The starting design is a 68-residue minibinder with three helices, set against a BLUF domain-containing protein from Paracoccus.

Target sequence: METAFFLYRSRTELTAKSGQCTDILNEARARNLDLDLTGYLHLEDGRFYQWLEGPAEPLALVRDMILRDPRHRNVEFLWQGDLPERLFDGWRMGFGTSHPGTLFDWVAERGVKVSDLQDFARGLRDFMLNALPTKSI

Starting binder: SHSDGLSRADQRELRRRIRDFFRDPGVAQAVIRYYFEGDDREFRQLPSTARDAAEILLARFPRAVAAR

Folding the sequences together gives this model.
Amino acid sequence: METAFFLYRSRTELTAKSGQCTDILNEARARNLDLDLTGYLHLEDGRFYQWLEGPAEPLALVRDMILRDPRHRNVEFLWQGDLPERLFDGWRMGFGTSHPGTLFDWVAERGVKVSDLQDFARGLRDFMLNALPTKSI
Amino acid sequence: SHSDGLSRADQRELRRRIRDFFRDPGVAQAVIRYYFEGDDREFRQLPSTARDAAEILLARFPRAVAAR
């Protein structure tokens, strides 16, 4: 079955230590288990960045839920489409956070133009993949 | 504007960092006008990722002088 995906950015007042961020992670992991979704959530500089992938119909429902979630604002989808296979298989929701500016420094060092949304979206995907721990079972 | 209280040397350095980071003269100029002149007309038209990057770059420059 073909794998659908999207990548978005949003603004939030939450920090990684907040109880609401923990709630988001717990809810996402449970939901993604039930819906056969995988992905990665990054929180940095008051912004969420999230990759989600899986079956198209469940993914579309979750997309609508994300747009309505009051725990962030200014949601913008940077990239959407289909994949031959999952990029984050085994991760109901990976999570990362970094020192301020880490994401933008990382992508700029790799020649990404942040003013080009498509270029940034590819760089952000690569950043998230690089942030995955090597711990797998 | 956000540049109040920056030395001339700090202003030159920040302009240089903006130009180097964005690698696009139009984008860099929009950020420069926003920060140094308080003119956000071009800045508001930038992609969200460029505006995010600008906020983050500007916030990380030595802020003791720029903060008020």

The binder's third helix supplies most of the interface. Its Asp52 and Glu55 form salt bridges with a cluster of target arginines, Arg9, Arg11 and Arg47, while its Thr49, Ala53 and Ile56 lie along a hydrophobic patch that includes target Phe104, Val114 and Phe120. Phe21 and Phe22 reach the same patch from the binder's first helix.

Every structure and outcome here comes from computed predictions, and no affinity has been measured. Each mutant carries swaps in the binder and is compared with its parent, the current lead, which is the best design so far.

## Mutant 1

Tryptophan goes in place of Pro47, a loop residue resting on target Ser115 and Leu117, and leucine in place of Thr49, which hydrogen-bonds to the backbone of target Val114. The mutant comes out far behind in the prediction. It has no reliable docked position, so its contacts are unknown, though the added bulk may crowd the start of the third helix.

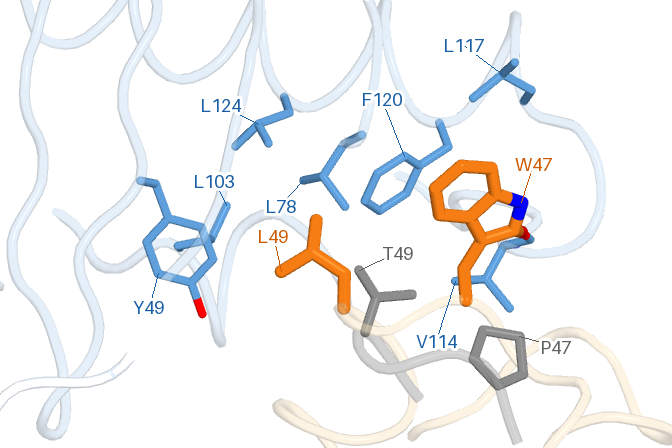
Leucine in place of Thr49 and tryptophan in place of Pro47 near target Val114, Leu117 and Phe120, with old side chains gray, new ones orange and target residues blue. Dashes in these pictures mark polar contacts in a single prediction; only those that persist from model to model count as bonds in the text.

## Mutant 2

Tryptophan goes in place of both Phe22 and Pro47, leucine in place of Arg23, and phenylalanine in place of Ser48. On the target, the first two touch Val114, Ser115 and Leu117 between them, the arginine hydrogen-bonds to the Ala108 backbone, and the serine to Glu76. By the score, the result is far inferior. The model cannot place it with confidence. Larger rings and the removal of hydrogen-bonding side chains are both plausible causes.

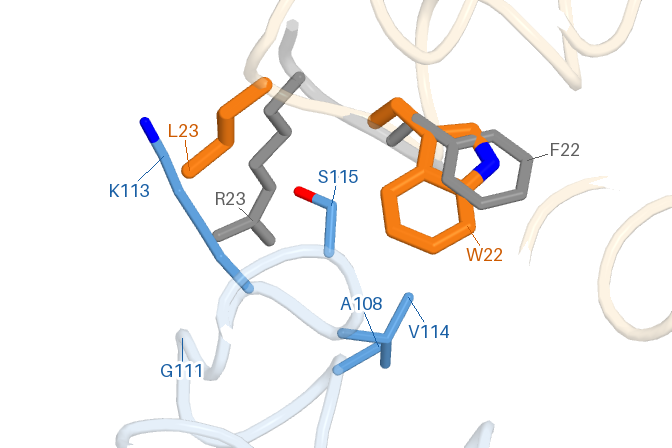
Leucine in place of Arg23 and tryptophan in place of Phe22, overlaid on the earlier pose beside target Ala108 and Val114.

## Mutant 3

Leucine goes in place of His2, which has no lasting target contact, and glutamine in place of Ala53, which meets target Phe104 and Val114. This pair falls far behind in the prediction, and no dependable complex emerges. The glutamine is the likelier culprit, since burying a polar amide among hydrophobic groups is costly.

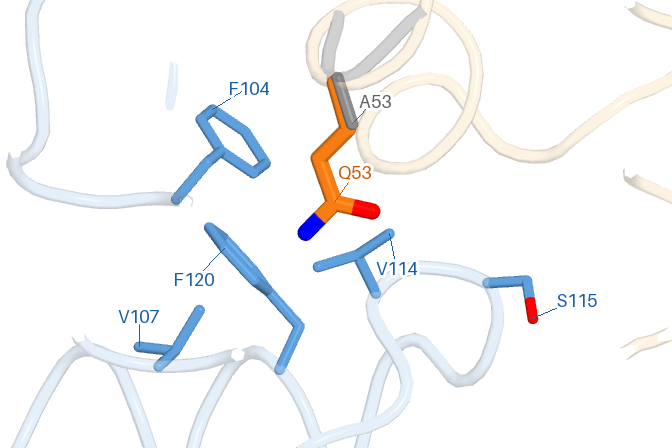
Glutamine in place of Ala53, overlaid on the earlier pose near target Phe104, Val114 and Phe120.

## Mutant 4

This mutant has asparagine in place of Arg23, phenylalanine in place of Ala53, and glutamate in place of both Ser48 and Ile56. The old arginine and serine bond to target Ala108 and Glu76, the alanine sits on the hydrophobic patch, and the isoleucine lies against target Asp45, Arg47 and Phe104. The prediction is about level, and the starting design remains the current lead.

The binder shifts, and its new ring reaches target Leu103, Phe104, Val107, Val114 and Phe120. Glu48 pairs with target Arg11 but approaches target Glu76, while Glu56 sits near target Asp45. Better packing may be offset by repulsion between these acids.

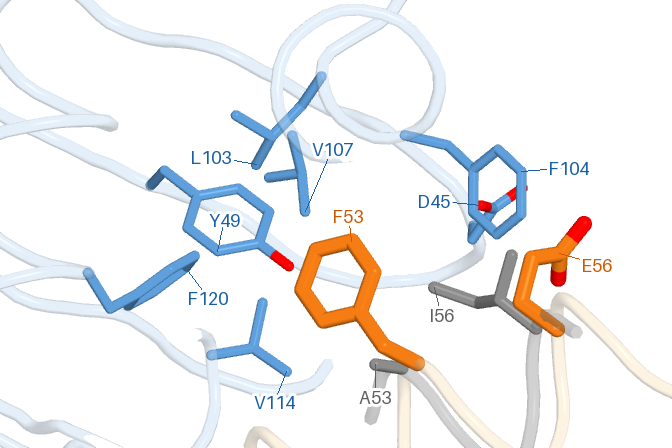
Phenylalanine in place of Ala53 and glutamate in place of Ile56, with target Asp45, Phe104 and Phe120.

## Mutant 5

The swaps are phenylalanine in place of His2, glutamine in place of Arg17, glycine in place of Arg23, and glutamate in place of Gln29. Only Arg23 has a steady partner, the backbone of target Ala108. The mutant comes out ahead in the prediction and becomes the current lead, carrying all four forward.

None of the new residues holds on to the target. Elsewhere, binder Phe21, Ala50 and Leu57 gain contact with target Val107, Val114 and Phe104 respectively, while binder Asp52 and Ala53 lose some packing. These changes do not clearly explain the gain.

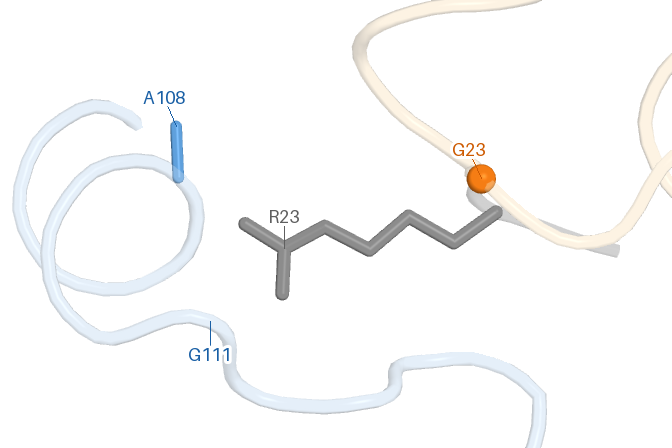
Glycine in place of Arg23, near target Ala108 and Gly111.

## Mutant 6

Methionine goes in place of Phe21, tyrosine in place of Ser48, tryptophan in place of Asp52, and histidine in place of Ile56. Phe21 and Ile56 help cover the hydrophobic patch, Ser48 bonds to target Glu76, and Asp52 bridges target Arg9 and Arg47. The combination is far inferior by the score and finds no convincing fit. Losing the aspartate's charge probably hurts, but the four effects cannot be separated.

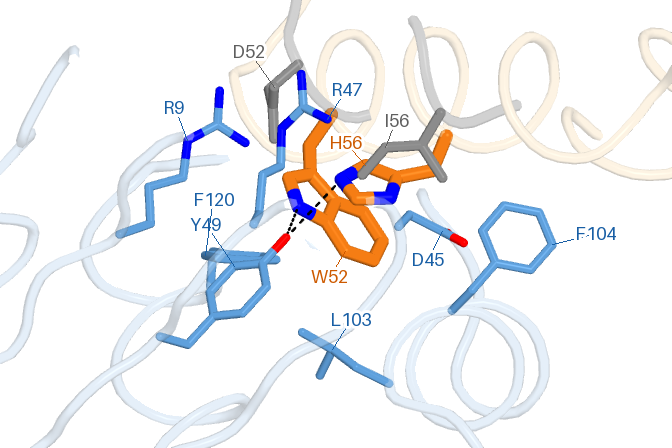
Tryptophan in place of Asp52 and histidine in place of Ile56, with target Arg9, Asp45, Arg47 and Phe104.

## Mutant 7

Arginine returns in place of Gly23, which has no steady partner, and phenylalanine goes in place of Ala53, now touching only target Val114. Superior by the score, this mutant takes over as the current lead.

Arg23 regains its bond to the backbone of target Ala108 and touches target Gly111. Phe53 spreads across target Leu103, Phe104, Val114 and Phe120. The ring probably fills hydrophobic space that a methyl group leaves open, although neither swap is tested alone.

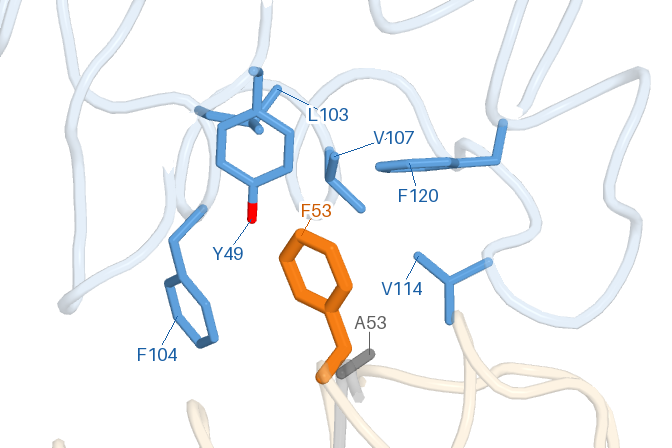
Phenylalanine in place of Ala53, among target Leu103, Phe104, Val114 and Phe120.

## Mutant 8

Tyrosine goes in place of Val27, a second-helix residue against target Ser115, and aspartate in place of Glu55, which bridges target Arg11 and Arg47. Histidine goes in place of Ile56, beside target Asp45, Arg47 and Phe104. The prediction puts this mutant far behind.

The shorter Asp55 keeps only the bridge to target Arg47. Tyr27 adds contact with target Val114, and His56 hydrogen-bonds to target Asp45 and Tyr49. These additions may fail to repay the lost bridge and the cost of stripping water from histidine.

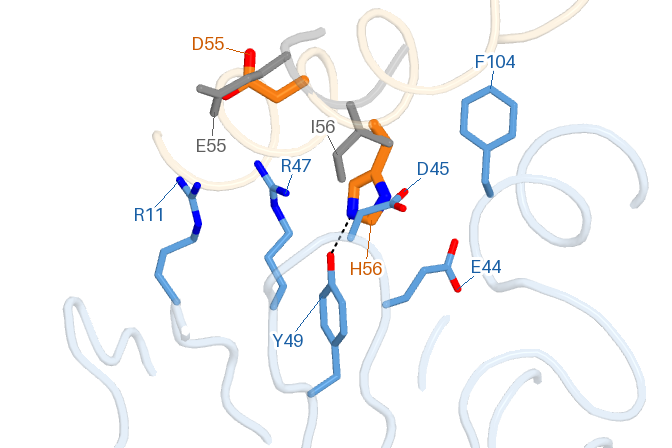
Histidine in place of Ile56 and aspartate in place of Glu55, with target Arg11, Asp45, Arg47 and Tyr49.

## Mutant 9

Glycine goes in place of Arg23 and isoleucine in place of Thr49, residues that hydrogen-bond to the target backbone at Ala108 and Val114 respectively. The score hardly moves, and neither swap is kept. Gly23 makes no lasting contact, while Ile49 lies against target Arg9, Leu78, Val114 and Phe120. Wider packing may compensate for the missing hydrogen bonds.

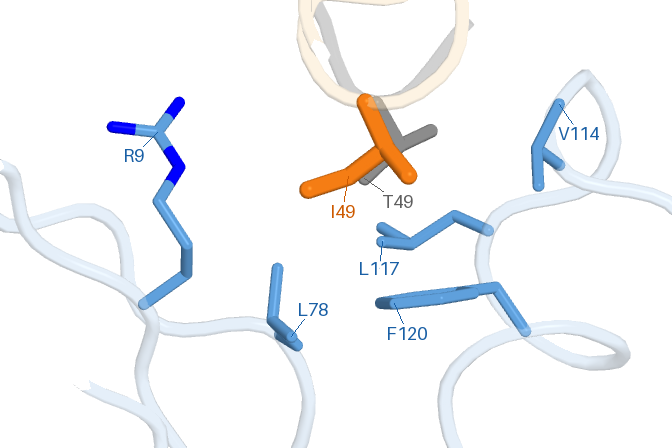
Isoleucine in place of Thr49, with target Arg9, Leu78, Val114 and Phe120.

## Mutant 10

Arginine goes in place of Ala9, which is off the interface, lysine in place of Arg23, beside target Ala108 and Gly111, and tryptophan in place of Phe53, on the hydrophobic patch. The mutant roughly ties with the current lead, which stays. Lys23 only grazes the target. Trp53 keeps the old ring's partners and adds target Val107, while binder Ala50 loses its packing against target Val114. The patch appears to accept a larger ring without rewarding it.

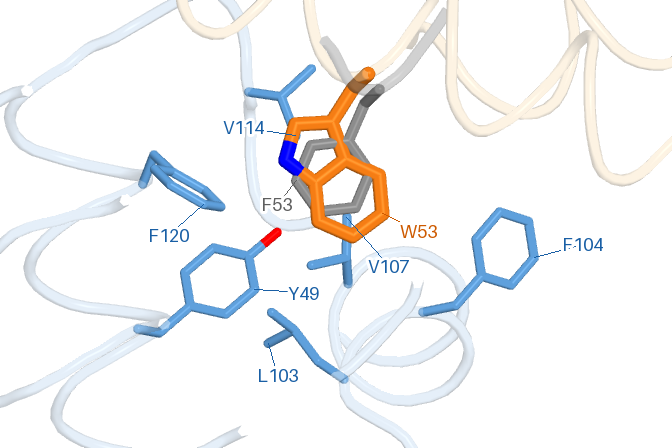
Tryptophan in place of Phe53, with target Phe104, Val107, Val114 and Phe120.

## Mutant 11

Tyrosine goes in place of both Phe21 and Phe22, which share target Val114, and methionine in place of Arg23, the partner of target Ala108. Arginine goes in place of Ile56, next to target Asp45, Arg47 and Phe104. The score marks this design as far inferior.

Arg56 forms salt bridges with target Glu44 and Asp45, but sits close to target Arg47, and binder Arg60 loses a bridge it has by now formed with Glu44. Tyr21 leaves target Val114, and Met23 finds no steady partner. Charge repulsion and added polarity on the patch may both contribute.

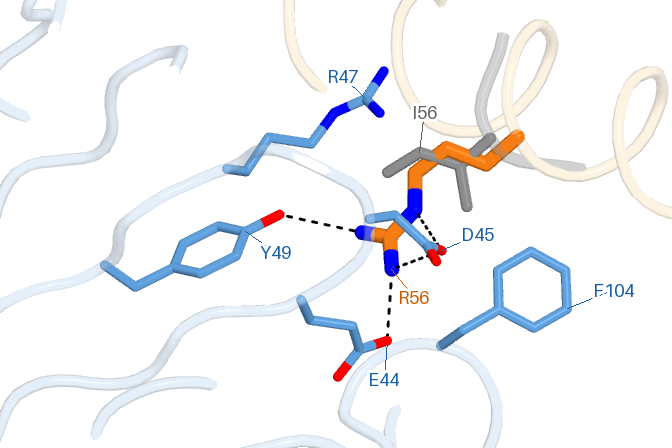
Arginine in place of Ile56, with target Glu44, Asp45 and Arg47.

## Mutant 12

Valine goes in place of Ser3 and arginine in place of Gln45, both in loops, with leucine in place of Pro62 in the third helix. None of the old residues steadily touches the target. The mutant comes out ahead in the prediction, and all three swaps pass into the current lead. The new residues also stay off the interface, so contacts offer no explanation. Removing a proline might steady the helix.

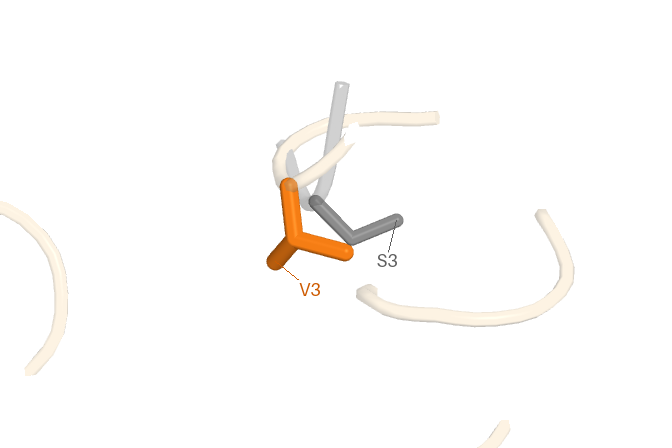
Valine in place of Ser3, with no target residue near enough to draw.

## Mutant 13

Histidine goes in place of Arg23, isoleucine in place of Ala50, and valine in place of Phe53. The arginine bonds to target Ala108, the alanine sits against target Val114 and Ser115, and the ring spans the hydrophobic patch. In the prediction, the mutant ends up far behind.

Val53 reaches only target Val114, Ile50 lacks the alanine's backbone hydrogen bond to that residue, and His23 has no lasting contact. The patch is probably underfilled, and bulk at position 50 may hinder a close approach.

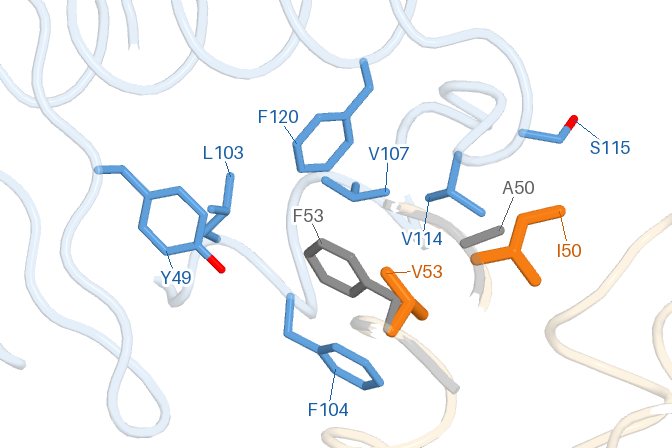
Valine in place of Phe53 and isoleucine in place of Ala50, with target Phe104, Val114, Ser115 and Phe120.

## Mutant 14

Glycine in place of Arg23, the neighbour of target Ala108 and Gly111, accompanies tryptophan in place of Phe53 on the hydrophobic patch. The result is about even by the score, and the current lead stands. Trp53 meets the same target residues as phenylalanine, while Gly23 holds none. Either ring seems to serve, and the arginine's bond looks dispensable.

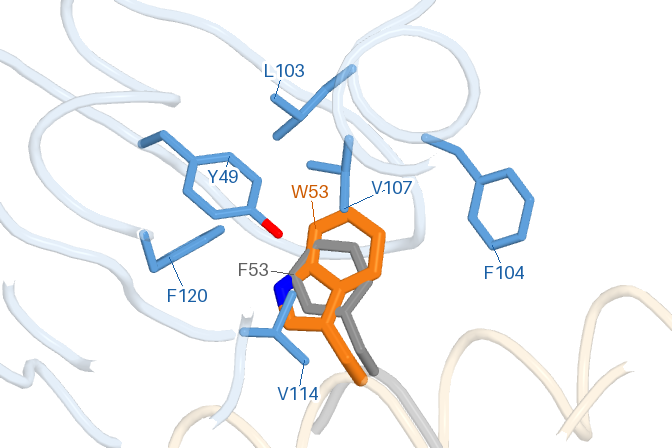
Tryptophan in place of Phe53, among target Leu103, Phe104, Val107 and Phe120.

## Mutant 15

Serine goes in place of Val27, which rests on target Ser115, and valine in place of Thr49, which bonds to target Val114 and touches target Phe120. The prediction is essentially unchanged, so the swaps are dropped. Ser27 merely brushes Ser115, and Val49 contacts target Arg9, Val114, Leu117 and Phe120. A side chain branched like threonine again seems able to trade the hydrogen bond for packing.

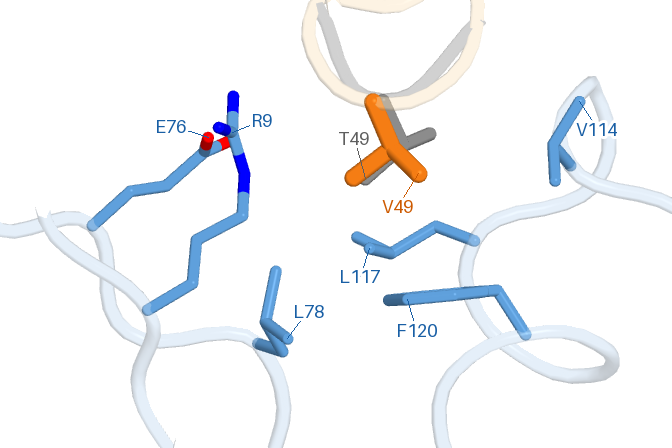
Valine in place of Thr49, with target Arg9, Val114, Leu117 and Phe120.

## Mutant 16

Glutamine goes in place of both Asp52 and Ile56, isoleucine in place of Phe53, and methionine in place of Arg60. Asp52 pairs with target Arg9 and Arg47, Arg60 with target Glu44 and Asp45, and Phe53 and Ile56 both touch target Phe104. This mutant is far inferior by the score, and its placement is uncertain. Removing salt bridges together with the aromatic ring probably leaves the helix too little to hold.

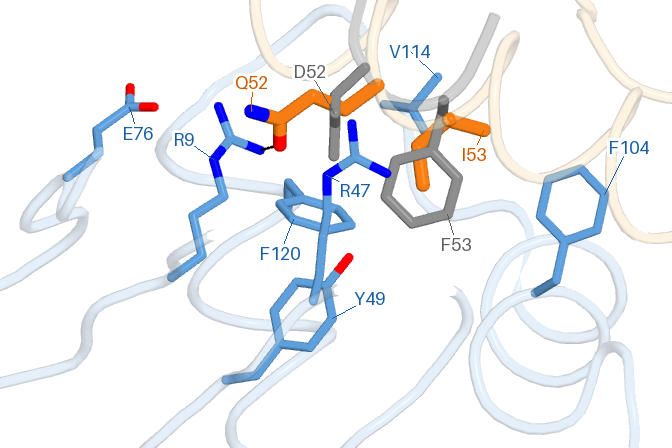
Isoleucine in place of Phe53 and glutamine in place of Asp52, with target Arg9, Arg47, Phe104 and Phe120.

## Mutant 17

Threonine goes in place of Val3, glutamate in place of Asp20, glycine in place of Arg23, and lysine in place of Leu62. Only Arg23 engages the target, at Ala108 and Gly111. The mutant draws about level in the prediction and is not carried forward. No new residue makes steady contact, though binder Arg60 gains packing against target Asp45. These peripheral positions appear tolerant.

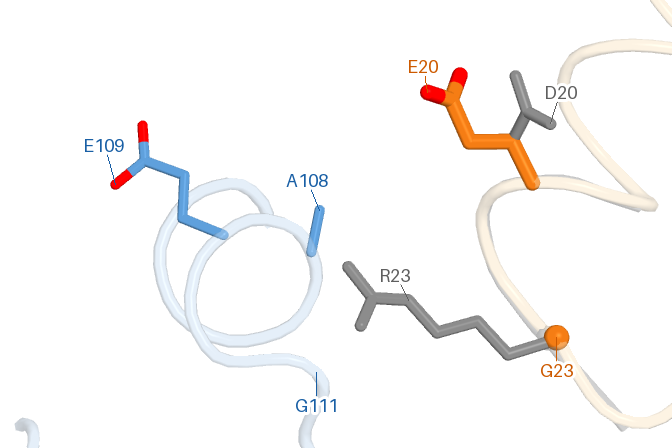
Glycine in place of Arg23 and glutamate in place of Asp20, near target Ala108, Glu109 and Gly111.

## The design and its target

The best design overall is mutant 12, which comes out far ahead of the start in the prediction and has a confidently modelled interface. It differs from the start at Phe2, Val3, Gln17, Glu29, Arg45, Phe53 and Leu62.

Final binder: SFVDGLSRADQRELRRQIRDFFRDPGVAEAVIRYYFEGDDREFRRLPSTARDFAEILLARFLRAVAAR

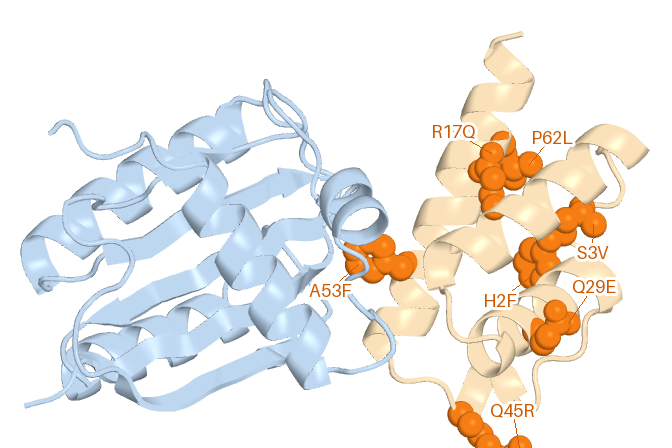
The whole final complex, with the target pale blue, the binder pale orange and side chains that differ from the start as orange spheres.

The predictions favor a binder that covers the target's hydrophobic patch and matches the charges beside it. At binder position 53 they favor a large aromatic ring, phenylalanine or tryptophan, supported by nonpolar Phe21, Phe22, Ile56 and Leu57. A small Ala50 lies close to the backbone of target Val114, and position 49 accepts the beta-branched threonine, valine or isoleucine. The best designs keep Asp52 and Glu55 opposite the target's arginines, Ser48 by target Glu76, and Arg60 opposite target Glu44 and Asp45. Position 23 is permissive, and swaps outside the interface can help for reasons the contacts do not reveal.

What to avoid is inferred from swaps made in groups. The predictions disfavor designs with bulky residues at binder positions 47, 48 or 50, with glutamine, valine or isoleucine at 53, or with the acid removed at 52 or shortened at 55. No mutant with a polar or charged residue at 56 comes out ahead, even when that residue forms new hydrogen bonds or salt bridges.